# Fitting a minibinder to 3-dehydroquinate dehydratase

A phenylalanine sits in a loop between a strand and a helix of 3-dehydroquinate dehydratase from Francisella tularensis subsp. holarctica. Its ring marks the site approached by this 84-residue minibinder. Every structure and outcome here is a computer prediction, with no laboratory measurement behind it.

Target sequence: MDVLVINGPNLNLLGTRQPQFYGHKTLADINNDLLKIAKENNINIDFYQSNHEGQIIDKIQQTAAKIIIINPAAFTHTSVAIRDAFLAINKPFIEIHLSNIYNREEFRTKSFLSDIAYGCIFGFGPNGYTLALIEAINYINMKGE

Starting binder: MSEKERRALEKARELARALNKAAREENPNVESVDVEPAEKPQERDGRTRAVVTVRYEDGETAEVQGYMGDVEEFKELVLEALRQ

The predicted pose of the binder on its target:
Amino acid sequence: MDVLVINGPNLNLLGTRQPQFYGHKTLADINNDLLKIAKENNINIDFYQSNHEGQIIDKIQQTAAKIIIINPAAFTHTSVAIRDAFLAINKPFIEIHLSNIYNREEFRTKSFLSDIAYGCIFGFGPNGYTLALIEAINYINMKGE
Amino acid sequence: MSEKERRALEKARELARALNKAAREENPNVESVDVEPAEKPQERDGRTRAVVTVRYEDGETAEVQGYMGDVEEFKELVLEALRQ
Repeated sequence: MDVLVINGPNLNLLGTRQPQFYGHKTLADINNDLLKIAKENNINIDFYQSNHEGQIIDKIQQTAAKIIIINPAAFTHTSVAIRDAFLAINKPFIEIHLSNIYNREEFRTKSFLSDIAYGCIFGFGPNGYTLALIEAINYINMKGE
Repeated sequence: MSEKERRALEKARELARALNKAAREENPNVESVDVEPAEKPQERDGRTRAVVTVRYEDGETAEVQGYMGDVEEFKELVLEALRQ
């Protein structure tokens, strides 16, 4: 397993709930786009979505993936536990958000993940997943050198 | 300023110039692109971490953080992000 993509709470509703605010692409659409890119680059990729903090932590601990791509959704701002899971396994990850969380002053004061992430991609909408996969592939190829 | 910090700043400036030259051609809604070295540069394999901030004409922003190995490769990643 080369890449694991983790999607946090409520992202299973992407593309179907309030698409005028969050866009029309579903997670299935996004995952299909990522599968095409992974296949073209001979990369094994897996996908996981959960609304449950503990399940995400267990998945982080159990994965054999070389790098993780995570959209932590609301857990970005609340989960020391997910942060500590990443620190414990010492595995690189790329944090993504569809919007730029640092541009919105109303509710965003902190990500518990950005300072320890290998990379961050915020504010490019669903294309942020594609960019994160490209960055992950570059990481994997660099390590093979 | 250390030599390491100077090199990081020089690479960031080079990337900013390249992106500002090309970004509006890829996406006319882009107003500007800012590039800064990371506050605590964490070199991995000789790479400097950078923060790229894209500002759009409507005031919205987007951000990419990652390691600059080759300015041209990192530039292409950001330009691909703009090609929606």

The phenylalanine is the target's F124. The binder's third strand pairs with the target's C120 and F122 through backbone hydrogen bonds, its second helix lies against the target's L131 and I134, and one of its loops reaches the target's Y118 and M142. Each round makes swaps in the current lead, initially the starting binder, and is compared with it.

## Round 1: R49L and G66N

Together, R49L and G66N bring a large predicted loss. In the lead, R49 on the binder's second strand hydrogen-bonds to the backbone of the target's A117 and Y118, while G66 on the third only grazes the target's Y118 and E135. The variant cannot be placed reliably, and this round cannot divide the blame.

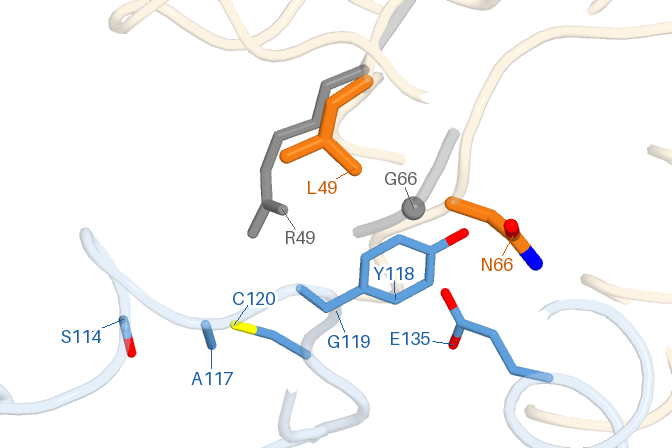
R49L and G66N are overlaid on the earlier pose near the target's A117, Y118 and E135, with old side chains gray, new ones orange and target residues blue. Only one of the repeated predictions is pictured each time, with dashes for its possible hydrogen bonds; only those that persist from model to model count as bonds in the text.

## Round 2: R49L

R49L alone also ranks far lower, again without a dependable pose. Leucine's side chain cannot donate hydrogen bonds, so losing the link to the target's backbone is the likely cause.

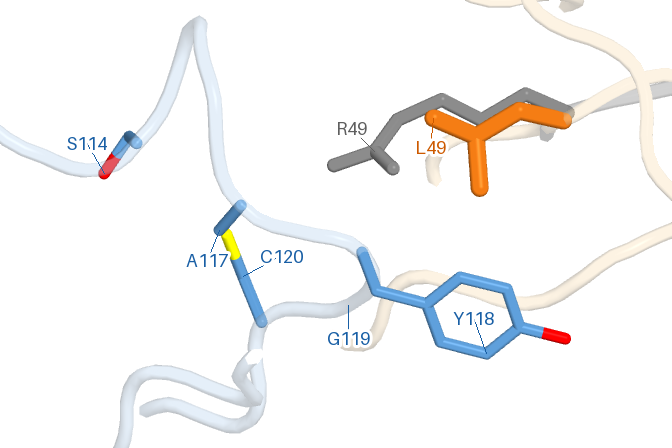
R49L is overlaid on the earlier pose beside the target's A117 and Y118.

## Round 3: A81Y

A81Y is predicted to impair binding severely. A81, in the binder's second helix, nestles against the target's F124 and L131, and its backbone hydrogen-bonds to the target's N127. No convincing complex forms with tyrosine, whose ring probably finds too little room.

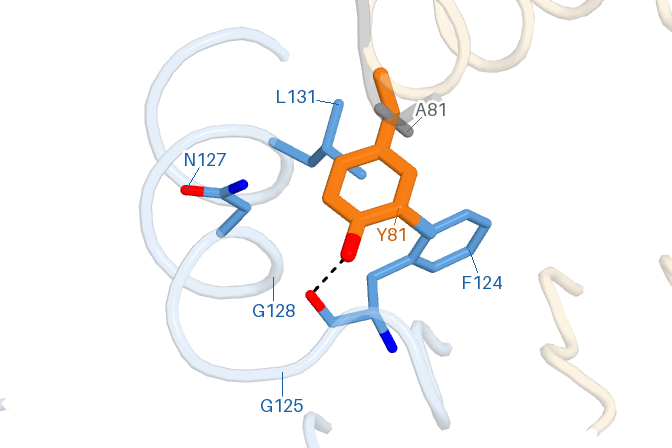
A81Y is shown with the target's F124, N127 and L131.

## Round 4: L77F

L77F is predicted to bind more tightly and becomes the current lead. Leucine on the second helix touches the target's I134, whereas phenylalanine reaches both L131 and I134, plausibly covering more of this nonpolar patch. The binder's E63 also gains packing against the target's F122.

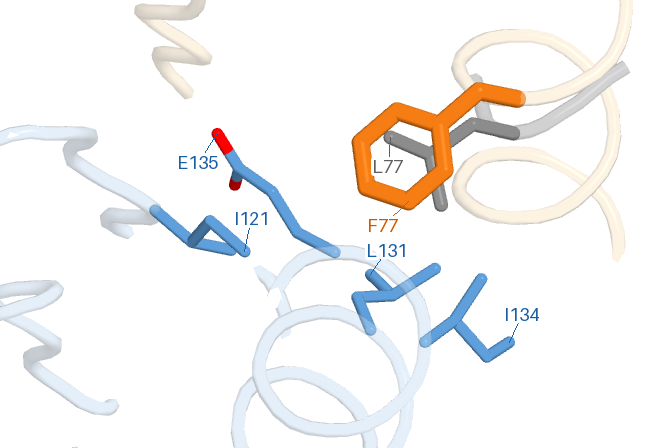
L77F is shown with the target's I121, L131, I134 and E135.

## Round 5: Y67S

Y67S ranks lower. The third-strand tyrosine rests against the target's Y118, but serine makes no lasting contact, and the binder's R44 loses Y118 too. Although the binder's F77 picks up the target's I121, that apparently fails to offset uncovering the aromatic ring.

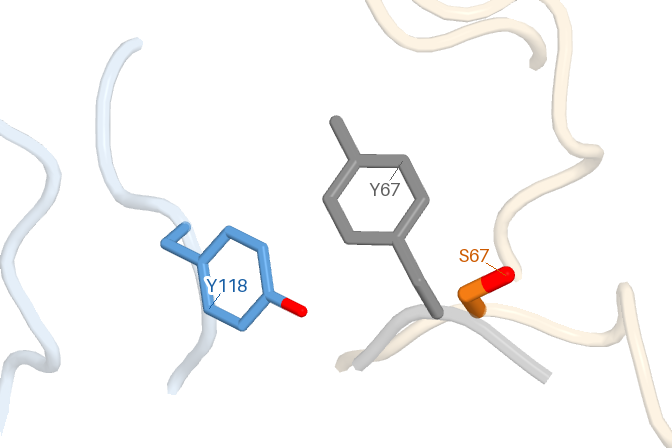
Y67S is shown beside the target's Y118.

## Round 6: R49H

With R49H, the binder is predicted to bind more weakly. Histidine only brushes the target's Y118 and seems too short to reproduce arginine's backbone hydrogen bonds. The binder's E63 also loses contact with the target's Y102.

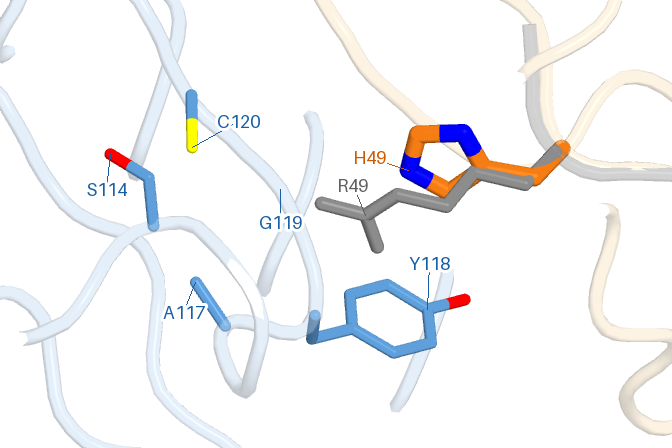
R49H is shown with the target's S114, A117 and Y118.

## Round 7: T61E

T61E gives a predicted loss. Threonine on the third strand hydrogen-bonds to the target's N100, while glutamate holds it through its own backbone, and the binder's E63 slips off the target's Y102. A short, neutral side chain may suit this polar spot better.

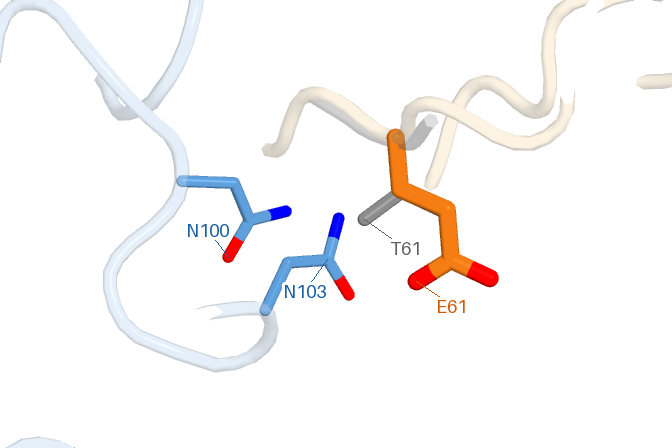
T61E is shown with the target's N100 and N103.

## Round 8: Y67F and A81E

The pair Y67F and A81E ranks far lower, and its pose is uncertain. One swap removes a hydroxyl from the ring facing the target's Y118. The other brings a charge against the target's F124 and L131, which is chemically more suspect, though the pair cannot separate the effects.

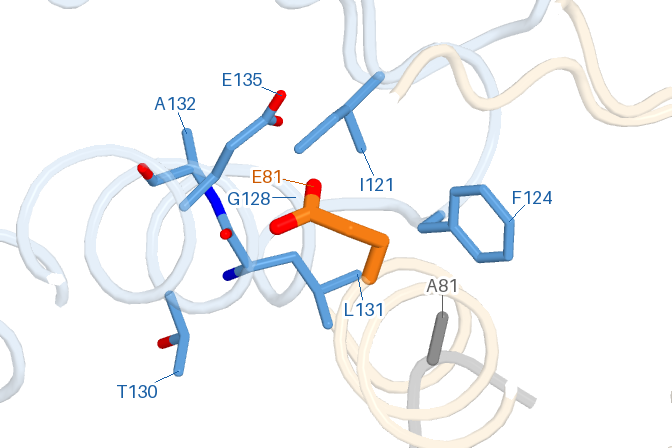
A81E is overlaid on the earlier pose near the target's F124 and L131.

## Round 9: A38G

A38G is predicted to improve binding and joins L77F in the current lead. Neither residue at this binder loop position keeps contact with the target, so the contacts do not explain the gain.

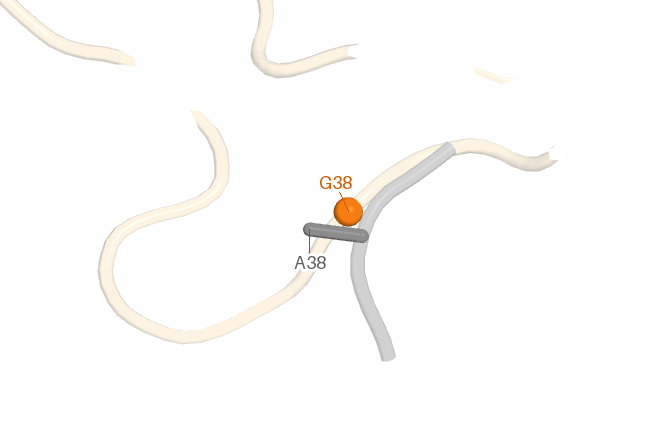
A38G is shown with no target residue close enough to draw.

## Round 10: R44G and Q65L

A large predicted loss follows R44G with Q65L. In the lead, the loop residue R44 leans on the target's Y118, and Q65 on the third strand lies against the target's C120 and pairs with its backbone. The variant has no trustworthy pose, and either swap could be responsible.

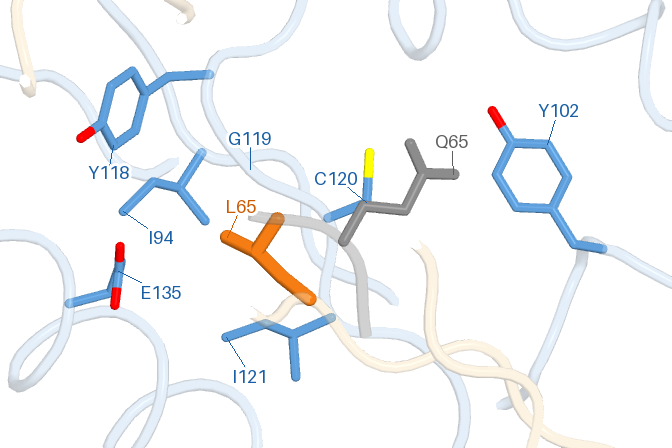
Q65L is overlaid on the earlier pose near the target's Y118, G119 and C120.

## Round 11: Q65F

Q65F is predicted to bind far more weakly. Phenylalanine keeps glutamine's contacts with the target's C120 and adds G119. However, the binder's D45 and R47 lose the target's M142, and its R49 loses the bond to the target's A117. A hydrophobic replacement here may gain local packing while unsettling its neighbors.

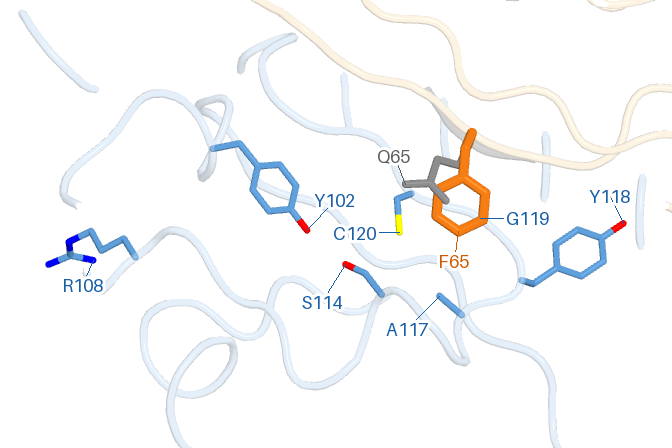
Q65F is shown with the target's A117, Y118, G119 and C120.

## Round 12: R49K

R49K ranks lower. Lysine retains the positive charge but only skims the target's A117 and Y118. Taken with leucine and histidine, this suggests that the site needs the reach and multiple hydrogen-bond donors of arginine's guanidinium group.

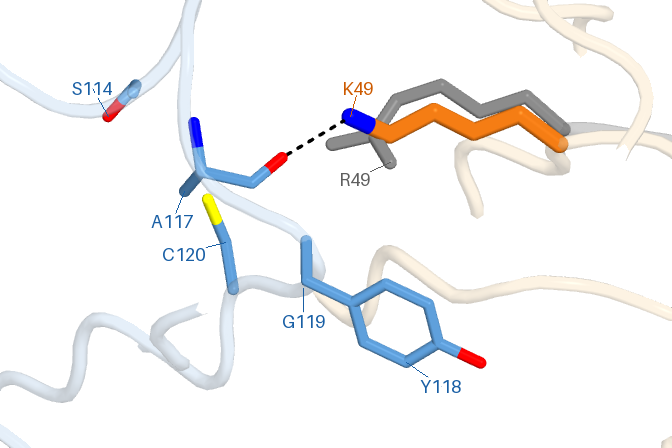
R49K is shown with the target's A117 and Y118.

## Round 13: F77L

Reverting with F77L is predicted to impair binding. Phenylalanine now covers the target's L131, I134 and E135, and leucine keeps only the first two. The binder's V64 gains the target's L131, but the R49 bond to the target's A117 and the E63 packing on its F122 disappear. The larger ring may help seat the whole interface.

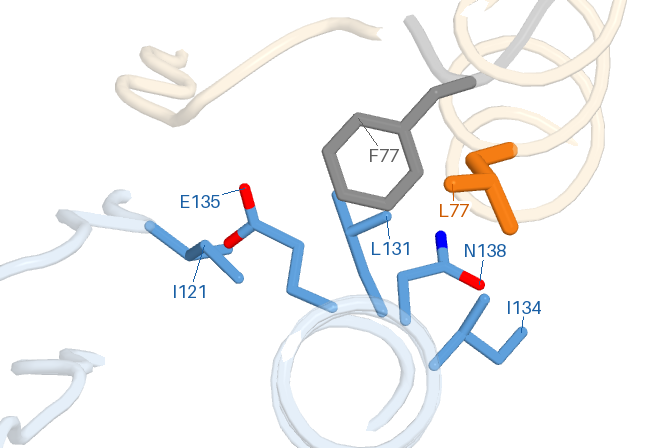
F77L is shown with the target's L131, I134 and E135.

## Round 14: D45S

D45S brings a predicted loss. This loop aspartate touches the target's M142 and forms a salt bridge with its K143, whereas serine scarcely reaches M142. A new hydrogen bond from the binder's K40 to the backbone of the target's D115 apparently cannot replace the charge pair.

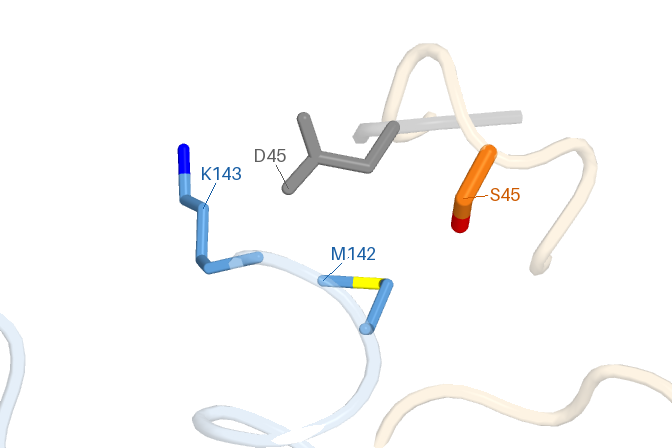
D45S is shown with the target's M142 and K143.

## Round 15: E80D and A81G

E80D with A81G leaves predicted binding about the same, so the current lead stays. These second-helix positions give up E80's glancing contact with the target's L131 and A81's packing on its F124 and L131. Both new residues make backbone hydrogen bonds to the target's N127, which may compensate.

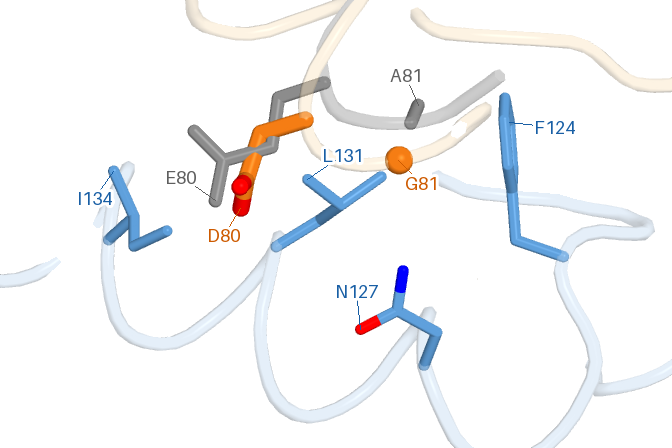
E80D and A81G are shown with the target's F124, N127 and L131.

## Round 16: V64D

V64D ranks far lower and yields no reliable pose. Valine on the third strand sits against the target's F124. Aspartate probably pays heavily for burying a charge there, and it also favors strands less than valine does.

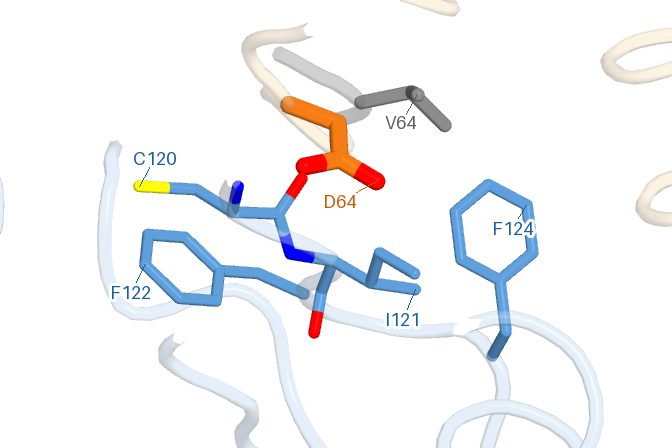
V64D is overlaid on the earlier pose near the target's C120, F122 and F124.

## Round 17: A81E

On its own, A81E produces a large predicted loss, with no settled pose. It could therefore account for round 8 without Y67F. Since tyrosine also fares badly and glycine is tolerated alongside E80D, the space by the target's F124 and L131 seems to admit only small residues.

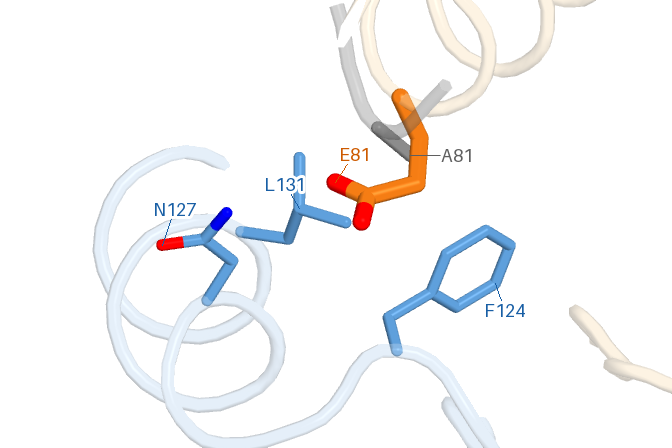
A81E is shown with the target's F124, N127 and L131.

## Round 18: E63Q

E63Q ranks about level with the current lead and is not kept. Glutamine loses the target's Y102 but preserves both packing and backbone pairing with its F122. The charge at this third-strand position appears dispensable.

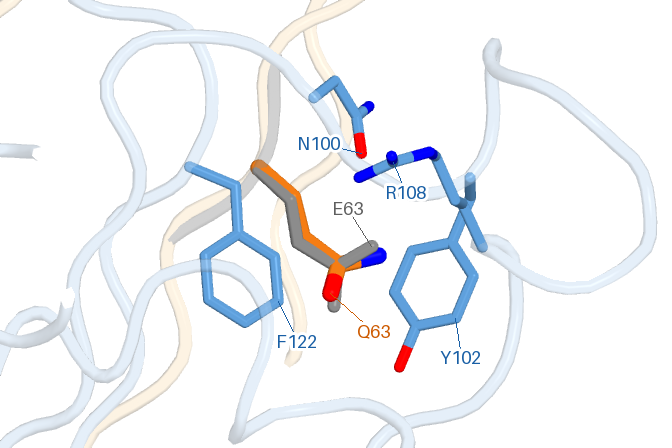
E63Q is shown with the target's Y102 and F122.

## Round 19: V64I and F74R

V64I with F74R gives a predicted gain, and both enter the current lead. Isoleucine keeps valine's contact with the target's F124. On the second helix, F74 has no lasting target contact, but arginine forms a salt bridge with the target's E135, although the binder's E73 now lies near that same negative charge. Either the bridge or fuller packing could help, since neither swap is tested alone.

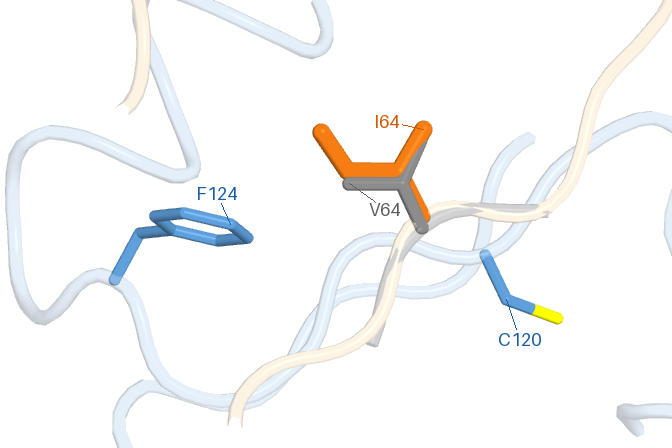
V64I is shown with the target's C120 and F124.

## What the target wants from a binder

The best design carries A38G, V64I, F74R and L77F. It ranks far higher than the start, and its interface is predicted with confidence.

Final binder: MSEKERRALEKARELARALNKAAREENPNVESVDVEPGEKPQERDGRTRAVVTVRYEDGETAEIQGYMGDVEERKEFVLEALRQ

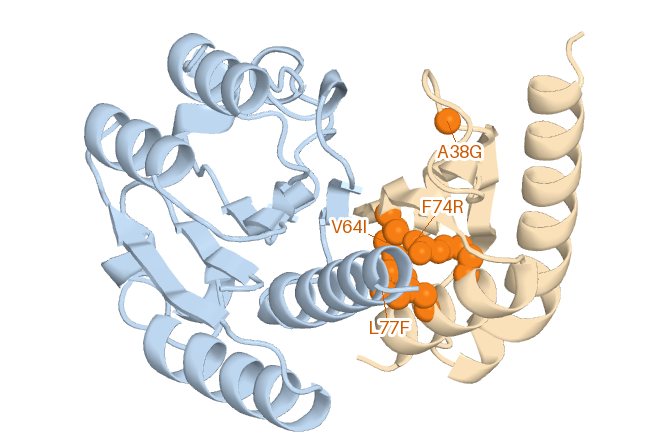
The final complex shows the target in pale blue, the binder in pale orange and the side chains that differ from the start as orange spheres.

The predictions favor a binder strand paired through positions 63 and 65 with the target's F122 and C120. Beside it, the target's F124, L131 and I134 call for nonpolar partners of the right size: valine or isoleucine at binder position 64, phenylalanine at 77 and a small residue at 81.

Around that core, the modelled binder does best with R49 bonding to the target's backbone, Y67 covering the target's Y118, T61 meeting its N100 and D45 pairing with its K143. R74 opposite the target's E135 is promising but unproven alone, and the benefit of binder G38 remains unexplained.

The predictions argue against burying a charge at binder position 64, enlarging position 81, putting phenylalanine in place of Q65, or replacing R49, even with another positive residue.